# Side-chain chemistry at an antibody interface with a DUF2551 domain-containing protein

This site on a DUF2551 domain-containing protein poses a mixed chemical problem: a polar loop lies among helices bearing acidic, basic and aromatic side chains. A binder must cover nonpolar surface without stranding charges or hydrogen-bonding groups. Nothing here rests on binding measurements, as both structures and outcomes are computed predictions.

Target sequence: MGSIRSKIKSRVEKFIEVDSTGYRRAILCIFIKVKKATIDELHEMLGKKYNVSRNTVASMVGYIHSKLGILRSHKESYKTPMVYTLREEYLDLLMKVVNTPPESSNDAIA

Starting antibody Fv: VH: QVQLKESGPGLVAPSQSLSITCTVSGFSLTSHWFHWVRQPPGKGLEWLGIIRYRGSKGYDSALMSRLSISKDNSKSQVFLKMNSLQSTDTAMYYCASSNWTSGNAFQYWGQGTLVTVSA VL: DVLMTQTPLSLPVSLGDQASISCRSSQIVKDEFGVNLLEWYLQKPGQSPKLLIYKASNRASGVPDRFSGSGSGTDFTLKISGVEAEDLGVYYCFQILGSTFTFGGGTQLEIK

Heavy- and light-chain residues carry the prefixes H: and L:, and target residues have none. Numbering is sequential along each chain. Each trial mutates the template, meaning the best design so far, and is compared with it. Only favored mutations are carried forward.

## Contacts around the Asp19–Gly22 loop

Trial 1 puts arginine in place of H:Gly55, methionine in place of H:Gly103, glycine in place of L:Phe33 and alanine in place of L:Leu37. H:Gly55 grazes Glu17, H:Gly103 skirts the target loop, and L:Leu37 rests on Ser20. L:Phe33, in CDR-L1, lies against Phe15, Ser59, Met60 and Tyr63, with a backbone hydrogen bond to Thr56. The set is disfavored by the calculation and has no reliable pose. Lost nonpolar packing or crowding at the former glycines could be responsible.

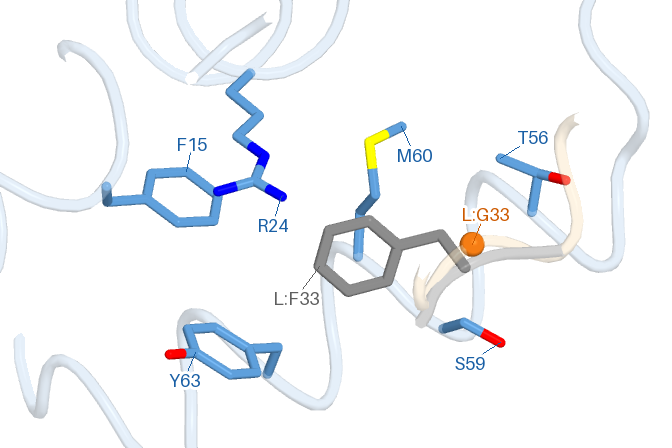
Glycine in place of L:Phe33, overlaid on the template pose near Phe15, Met60 and Tyr63, with the old residue gray, the new orange and the target blue. Throughout, dashed lines are the polar contacts of just the one model drawn; the text goes by what most predictions agree on, which may be fewer bonds.

Trial 2 places tyrosine at H:Trp100, which lies against Arg25, and aspartate at L:Ile96, which touches Ser20 and hydrogen-bonds to it through the backbone. The calculation disfavors the pair and leaves the docking uncertain. A carboxylate may be costly to bury beside Ser20.

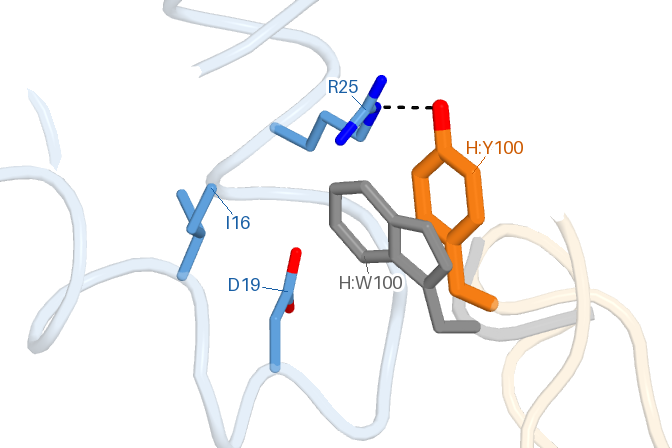
Tyrosine in place of H:Trp100, with Ile16, Asp19 and Arg25.

Trial 3 has lysine in place of H:Ser56, a hydrogen-bond partner of Glu17, and histidine in place of L:Phe33 at the Phe15 patch. This variant is disfavored, and its contacts cannot be assigned. Lysine may be too long despite its complementary charge, or histidine too polar for the patch.

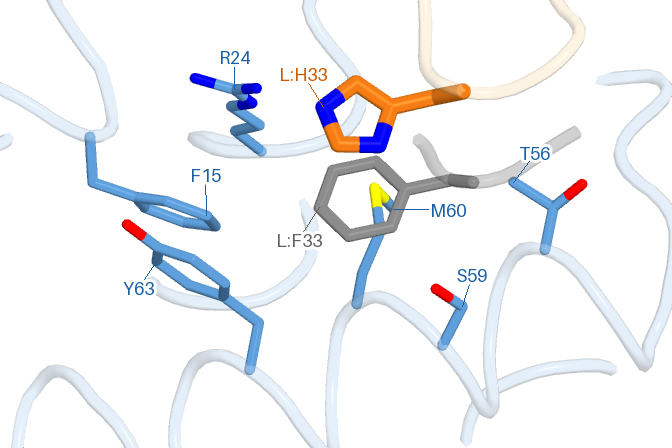
Histidine in place of L:Phe33, with Phe15, Met60 and Tyr63.

Trial 4 puts tyrosine in place of H:Arg52 and histidine in place of L:Ile96, the neighbor of Ser20. The arginine touches Glu17 and Val18 and hydrogen-bonds to the Glu17 backbone. The calculation disfavors the result and settles on no pose. Either rigid ring might fit its site poorly.

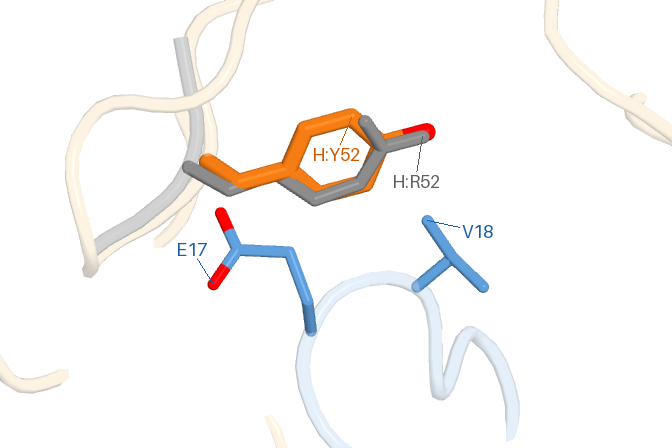
Tyrosine in place of H:Arg52, with Glu17 and Val18.

Trial 5 combines arginine in place of H:Trp33, which covers Asp19 and Ser20, with tyrosine in place of H:Trp100 beside Arg25. The combination is disfavored, with no dependable geometry to explain why. Tyrosine at H:100 is shared with trial 2 but is never tested alone.

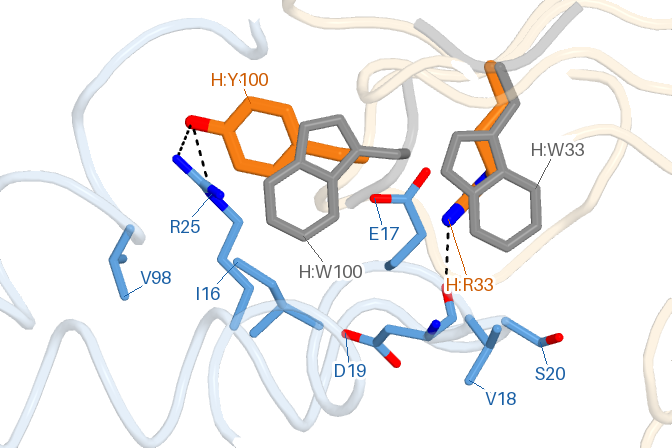
Arginine at H:33 and tyrosine at H:100, with Asp19, Ser20 and Arg25.

Trial 6 introduces glutamate in place of both H:Thr101, whose backbone hydrogen-bonds to Tyr50, and L:Asp31, which scarcely reaches Thr21. The pair is favored by the calculation and enters the template. L:Glu31 now rests against Thr21, while H:Glu101 only brushes Gly22 and Tyr50. The extra methylene at L:31 may supply useful reach, although the two effects are not separated.

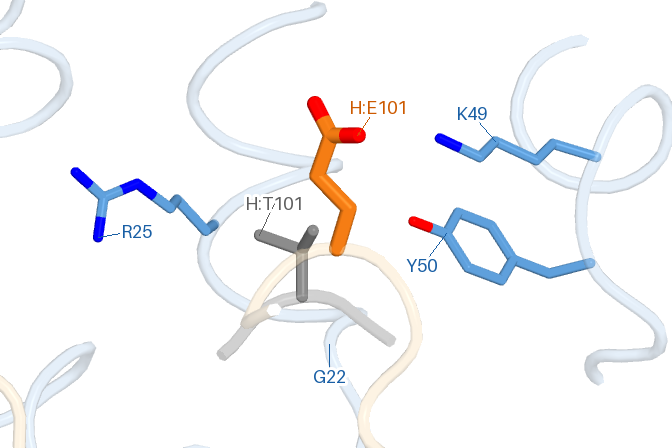
Glutamate in place of H:Thr101, with Gly22, Lys49 and Tyr50.

## The light-chain loops and the CDR-H2 edge

Trial 7 places phenylalanine at H:Tyr53, methionine at H:Trp100, histidine at L:Glu32 and valine at L:Phe33. In this template the first two touch Glu17 and Arg25, respectively. L:Glu32 grazes Arg24, Ser59 and Tyr63, and L:Phe33 has added Arg24 to its earlier partners. The set is strongly disfavored and cannot be placed with confidence. Valine may be too short to span the surface that the ring covers.

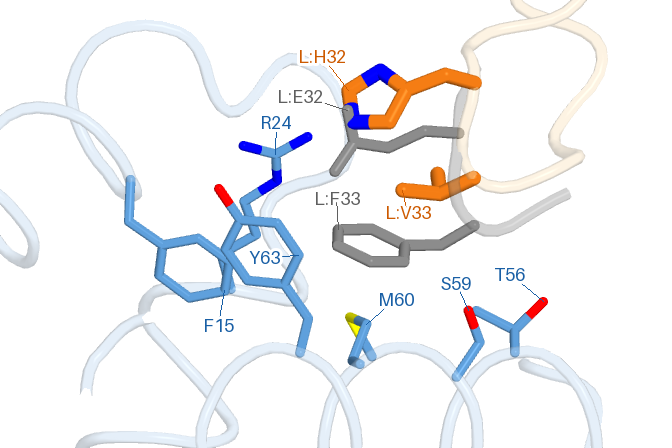
Valine at L:33 and histidine at L:32, overlaid on the template pose near Phe15, Arg24 and Tyr63.

Trial 8 puts phenylalanine in place of H:Tyr53, glutamine in place of H:Arg54, threonine in place of L:Glu31 and leucine in place of L:Asn58. Both heavy-chain residues contact Glu17, and the arginine also touches Pro102 and forms a salt bridge with Glu13. L:Glu31 meets Thr21, and L:Asn58 hydrogen-bonds to Asn51. The calculation strongly disfavors the variant. Its pose is unresolved, plausibly because several polar partners disappear together.

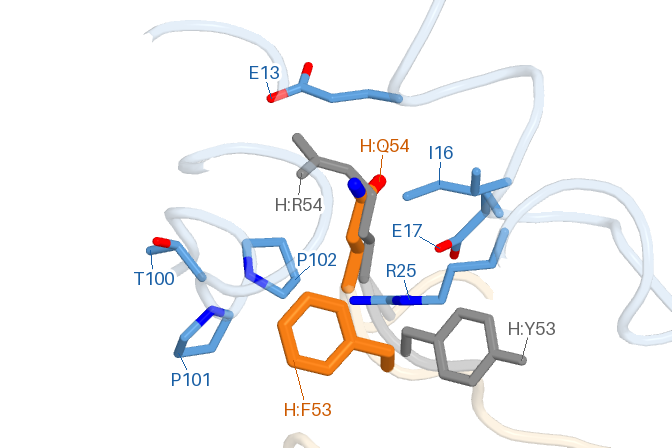
Phenylalanine at H:53 and glutamine at H:54, overlaid on the template pose near Glu13, Glu17 and Pro102.

Trial 9 pairs tyrosine in place of H:Arg52, which lies on Glu17, with isoleucine in place of H:Asn104, which has no lasting target contact. It is strongly disfavored and yields no trustworthy complex. As in trial 4, losing a positive charge near Glu17 is a possible cause.

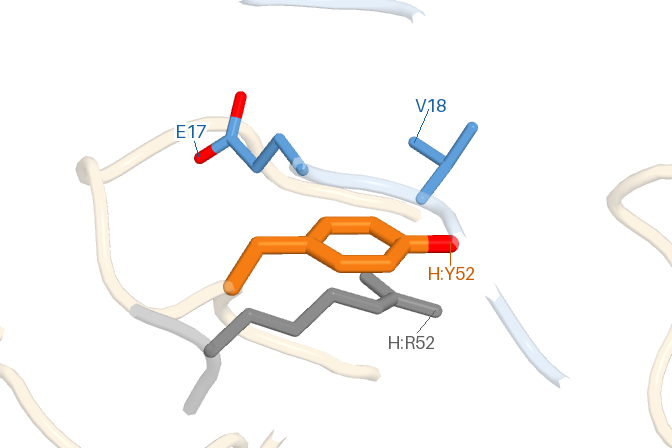
Tyrosine in place of H:Arg52, beside Glu17 and Val18.

Trial 10 places glutamate at H:Tyr53 and glutamine at H:Ser56, both partners of Glu17, and glutamate at L:Lys55. That lysine lies along Thr21 and Tyr23 and hydrogen-bonds to the Thr21 backbone. The calculation strongly disfavors the set, leaving its orientation uncertain. H:Glu53 could repel Glu17, and a carboxylate at L:55 cannot donate a hydrogen bond as lysine does.

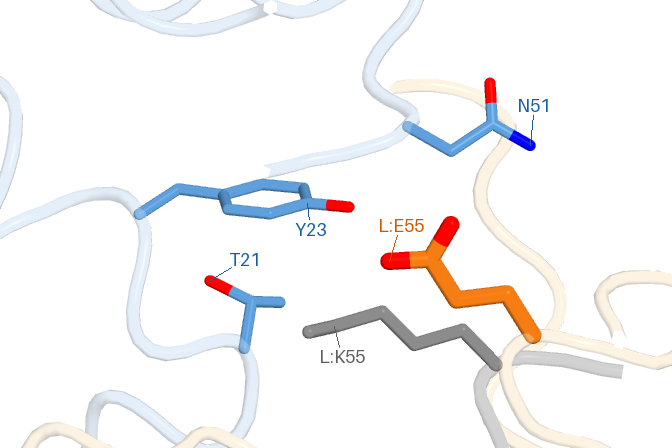
Glutamate in place of L:Lys55, overlaid on the template pose near Thr21, Tyr23 and Asn51.

Trial 11 has methionine in place of L:Phe33 at the Phe15 patch and valine in place of L:Leu37 on Ser20. The pair is strongly disfavored, with no clear binding mode. Both positions remain nonpolar, which suggests that shape and reach matter at one or both.

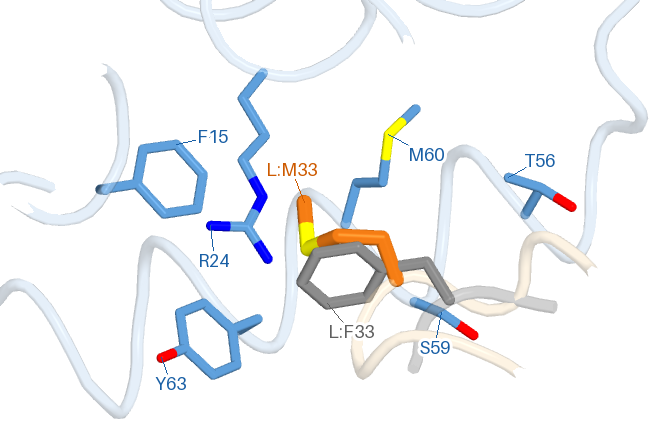
Methionine in place of L:Phe33, with Phe15, Arg24, Met60 and Tyr63.

## CDR-H3 and the surrounding loops

Trial 12 puts tyrosine in place of H:Trp33, isoleucine in place of H:Trp100 and aspartate in place of H:Gln107. The first tryptophan covers Val18 through Ser20, the second meets Arg25, and the glutamine has no regular target partner. The calculation strongly disfavors this combination. Without a credible pose, the contacts offer no explanation.

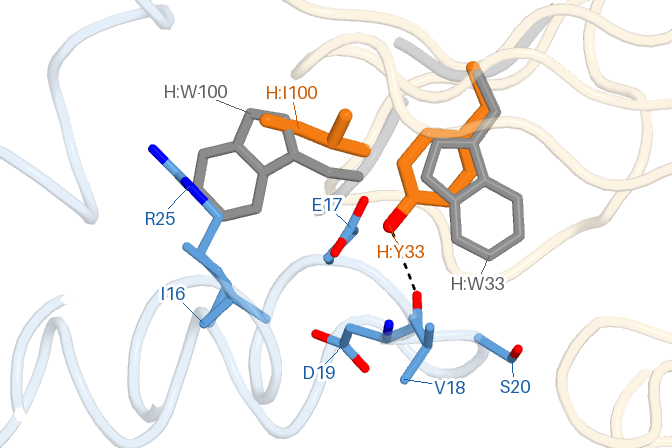
Tyrosine at H:33 and isoleucine at H:100, with Val18, Asp19, Ser20 and Arg25.

Trial 13 places asparagine at H:Gly58, threonine at H:Ser102, isoleucine at H:Asn104 and methionine at H:Phe106. H:Ser102 grazes Thr21, and the others make no consistent target contact. The set is favored, and all four mutations join the template. Contacts at these positions are essentially unchanged and do not explain the gain, though an effect on loop conformation is conceivable.

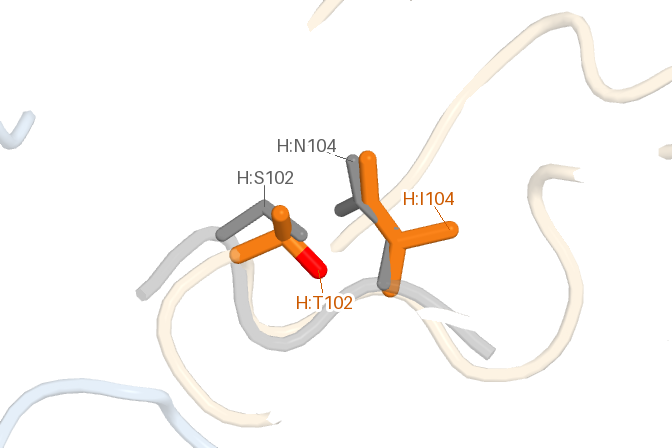
Threonine at H:102 and isoleucine at H:104, with no target residue near enough to draw.

Trial 14 introduces tyrosine in place of both H:His32 and H:Arg52, with aspartate in place of H:Gln107. Only the arginine steadily touches the target, at Glu17 and Val18. The variant is disfavored by the calculation. H:Tyr52 keeps both contacts, H:Trp33 gains one with Asp19, and H:Lys57 forms a salt bridge with Asp107. Added contacts therefore need not improve a design, and the lost charge near Glu17 may again matter.

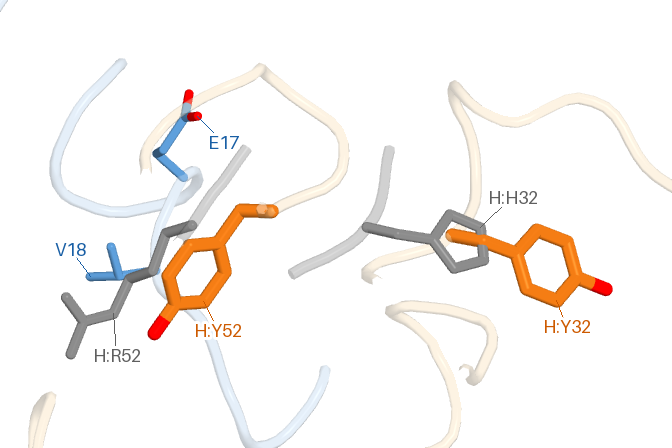
Tyrosines in place of H:His32 and H:Arg52, with Glu17 and Val18.

Trial 15 puts isoleucine in place of H:Arg54, aspartate in place of L:Glu31 and glutamine in place of L:Phe33. The arginine pairs with Glu13 and hydrogen-bonds to Glu17 and the Val97 backbone. L:Glu31 now pairs with Arg24 near the like-charged Asp19, and L:Phe33 occupies its usual patch. The calculation strongly disfavors the set and finds no convincing arrangement. Lost ion pairing and lost aromatic packing are both plausible causes.

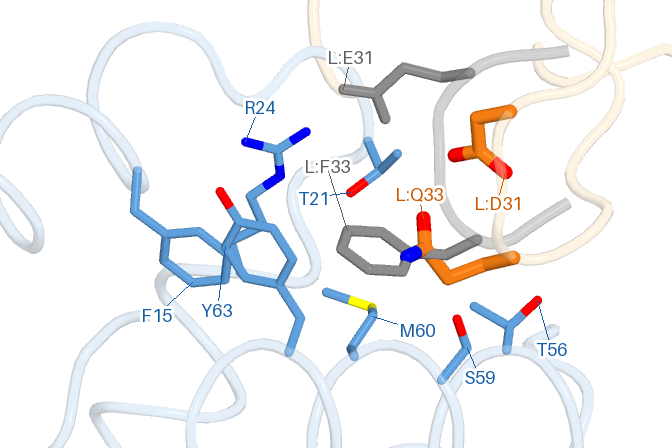
Aspartate at L:31 and glutamine at L:33, overlaid on the template pose near Phe15, Thr21, Arg24 and Tyr63.

Trial 16 has tyrosine in place of H:Trp33, which touches Ser20, isoleucine in place of H:Trp100, which touches Arg25, and arginine in place of H:Ala105, which lacks a steady target partner. The set is favored by the calculation and retained. The pose shifts: H:Tyr33 hydrogen-bonds to the Asp19 backbone, H:Ile100 stays against Arg25, and H:Arg105 makes no lasting target contact. H:Glu101 reaches Lys49, and H:Ile104 settles on Ser20 with a hydrogen bond between their backbones, while L:Glu31 loses its salt bridge to Arg24. Closer pairing with the loop backbone may underlie the gain. Trial 12 contains the same two tryptophan replacements, so the accompanying mutations or the changed template appear to decide the outcome.

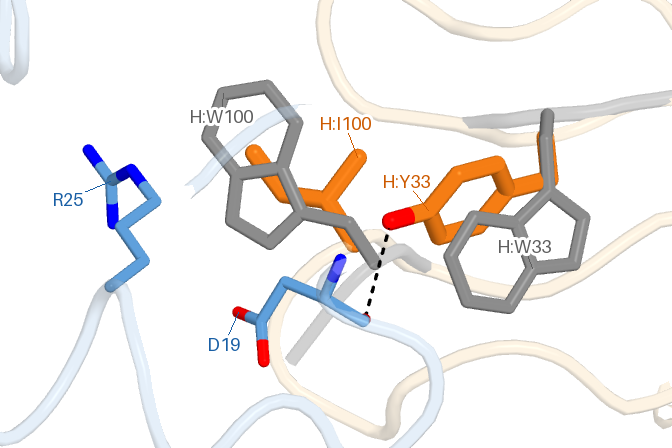
Tyrosine at H:33 and isoleucine at H:100 near Asp19 and Arg25, with the previous binder overlaid on the new pose.

## The interface as a whole

The design from trial 16 is the best overall, and the calculation strongly favors it over the start.

Final sequence: VH: QVQLKESGPGLVAPSQSLSITCTVSGFSLTSHYFHWVRQPPGKGLEWLGIIRYRGSKNYDSALMSRLSISKDNSKSQVFLKMNSLQSTDTAMYYCASSNIETGIRMQYWGQGTLVTVSA VL: DVLMTQTPLSLPVSLGDQASISCRSSQIVKEEFGVNLLEWYLQKPGQSPKLLIYKASNRASGVPDRFSGSGSGTDFTLKISGVEAEDLGVYYCFQILGSTFTFGGGTQLEIK

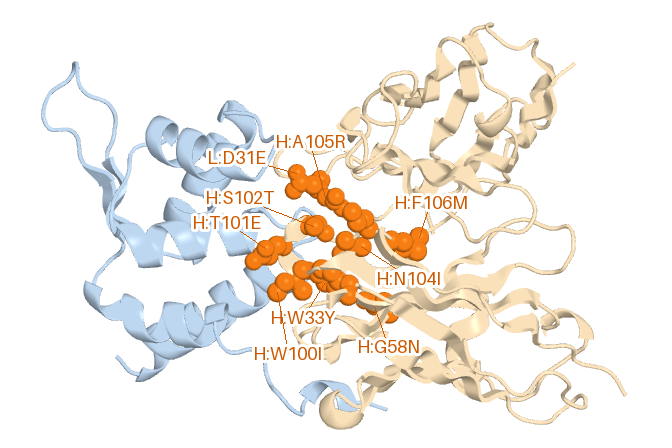
The final complex, with the target pale blue, the binder pale orange and side chains that differ from the start as orange spheres.

The predictions favor phenylalanine at L:33, spanning Phe15, Arg24, Ser59, Met60 and Tyr63. Around the target loop they favor hydrogen bonds to its backbone from H:Tyr33, L:Lys55 and the main chain of H:Ile104, with packing from L:Glu31, L:Val35 and L:Leu37. A bulky nonpolar residue at H:100 covers Arg25. The preferred polar contacts pair L:Glu32 with Arg24, H:Glu101 with Lys49, H:Ser56 with Glu17, L:Asn58 with Asn51 and H:Arg54 with the Val97 backbone.

The predictions disfavor every combination that replaces L:Phe33, H:Arg52, H:Arg54 or H:Ser56, shortens L:Leu37, makes L:Ile96 polar, reverses the charge of L:Lys55, or puts tyrosine at H:100 or aspartate at H:107. Because no mutation is tested alone, these are changes to avoid provisionally, with their individual effects still unknown.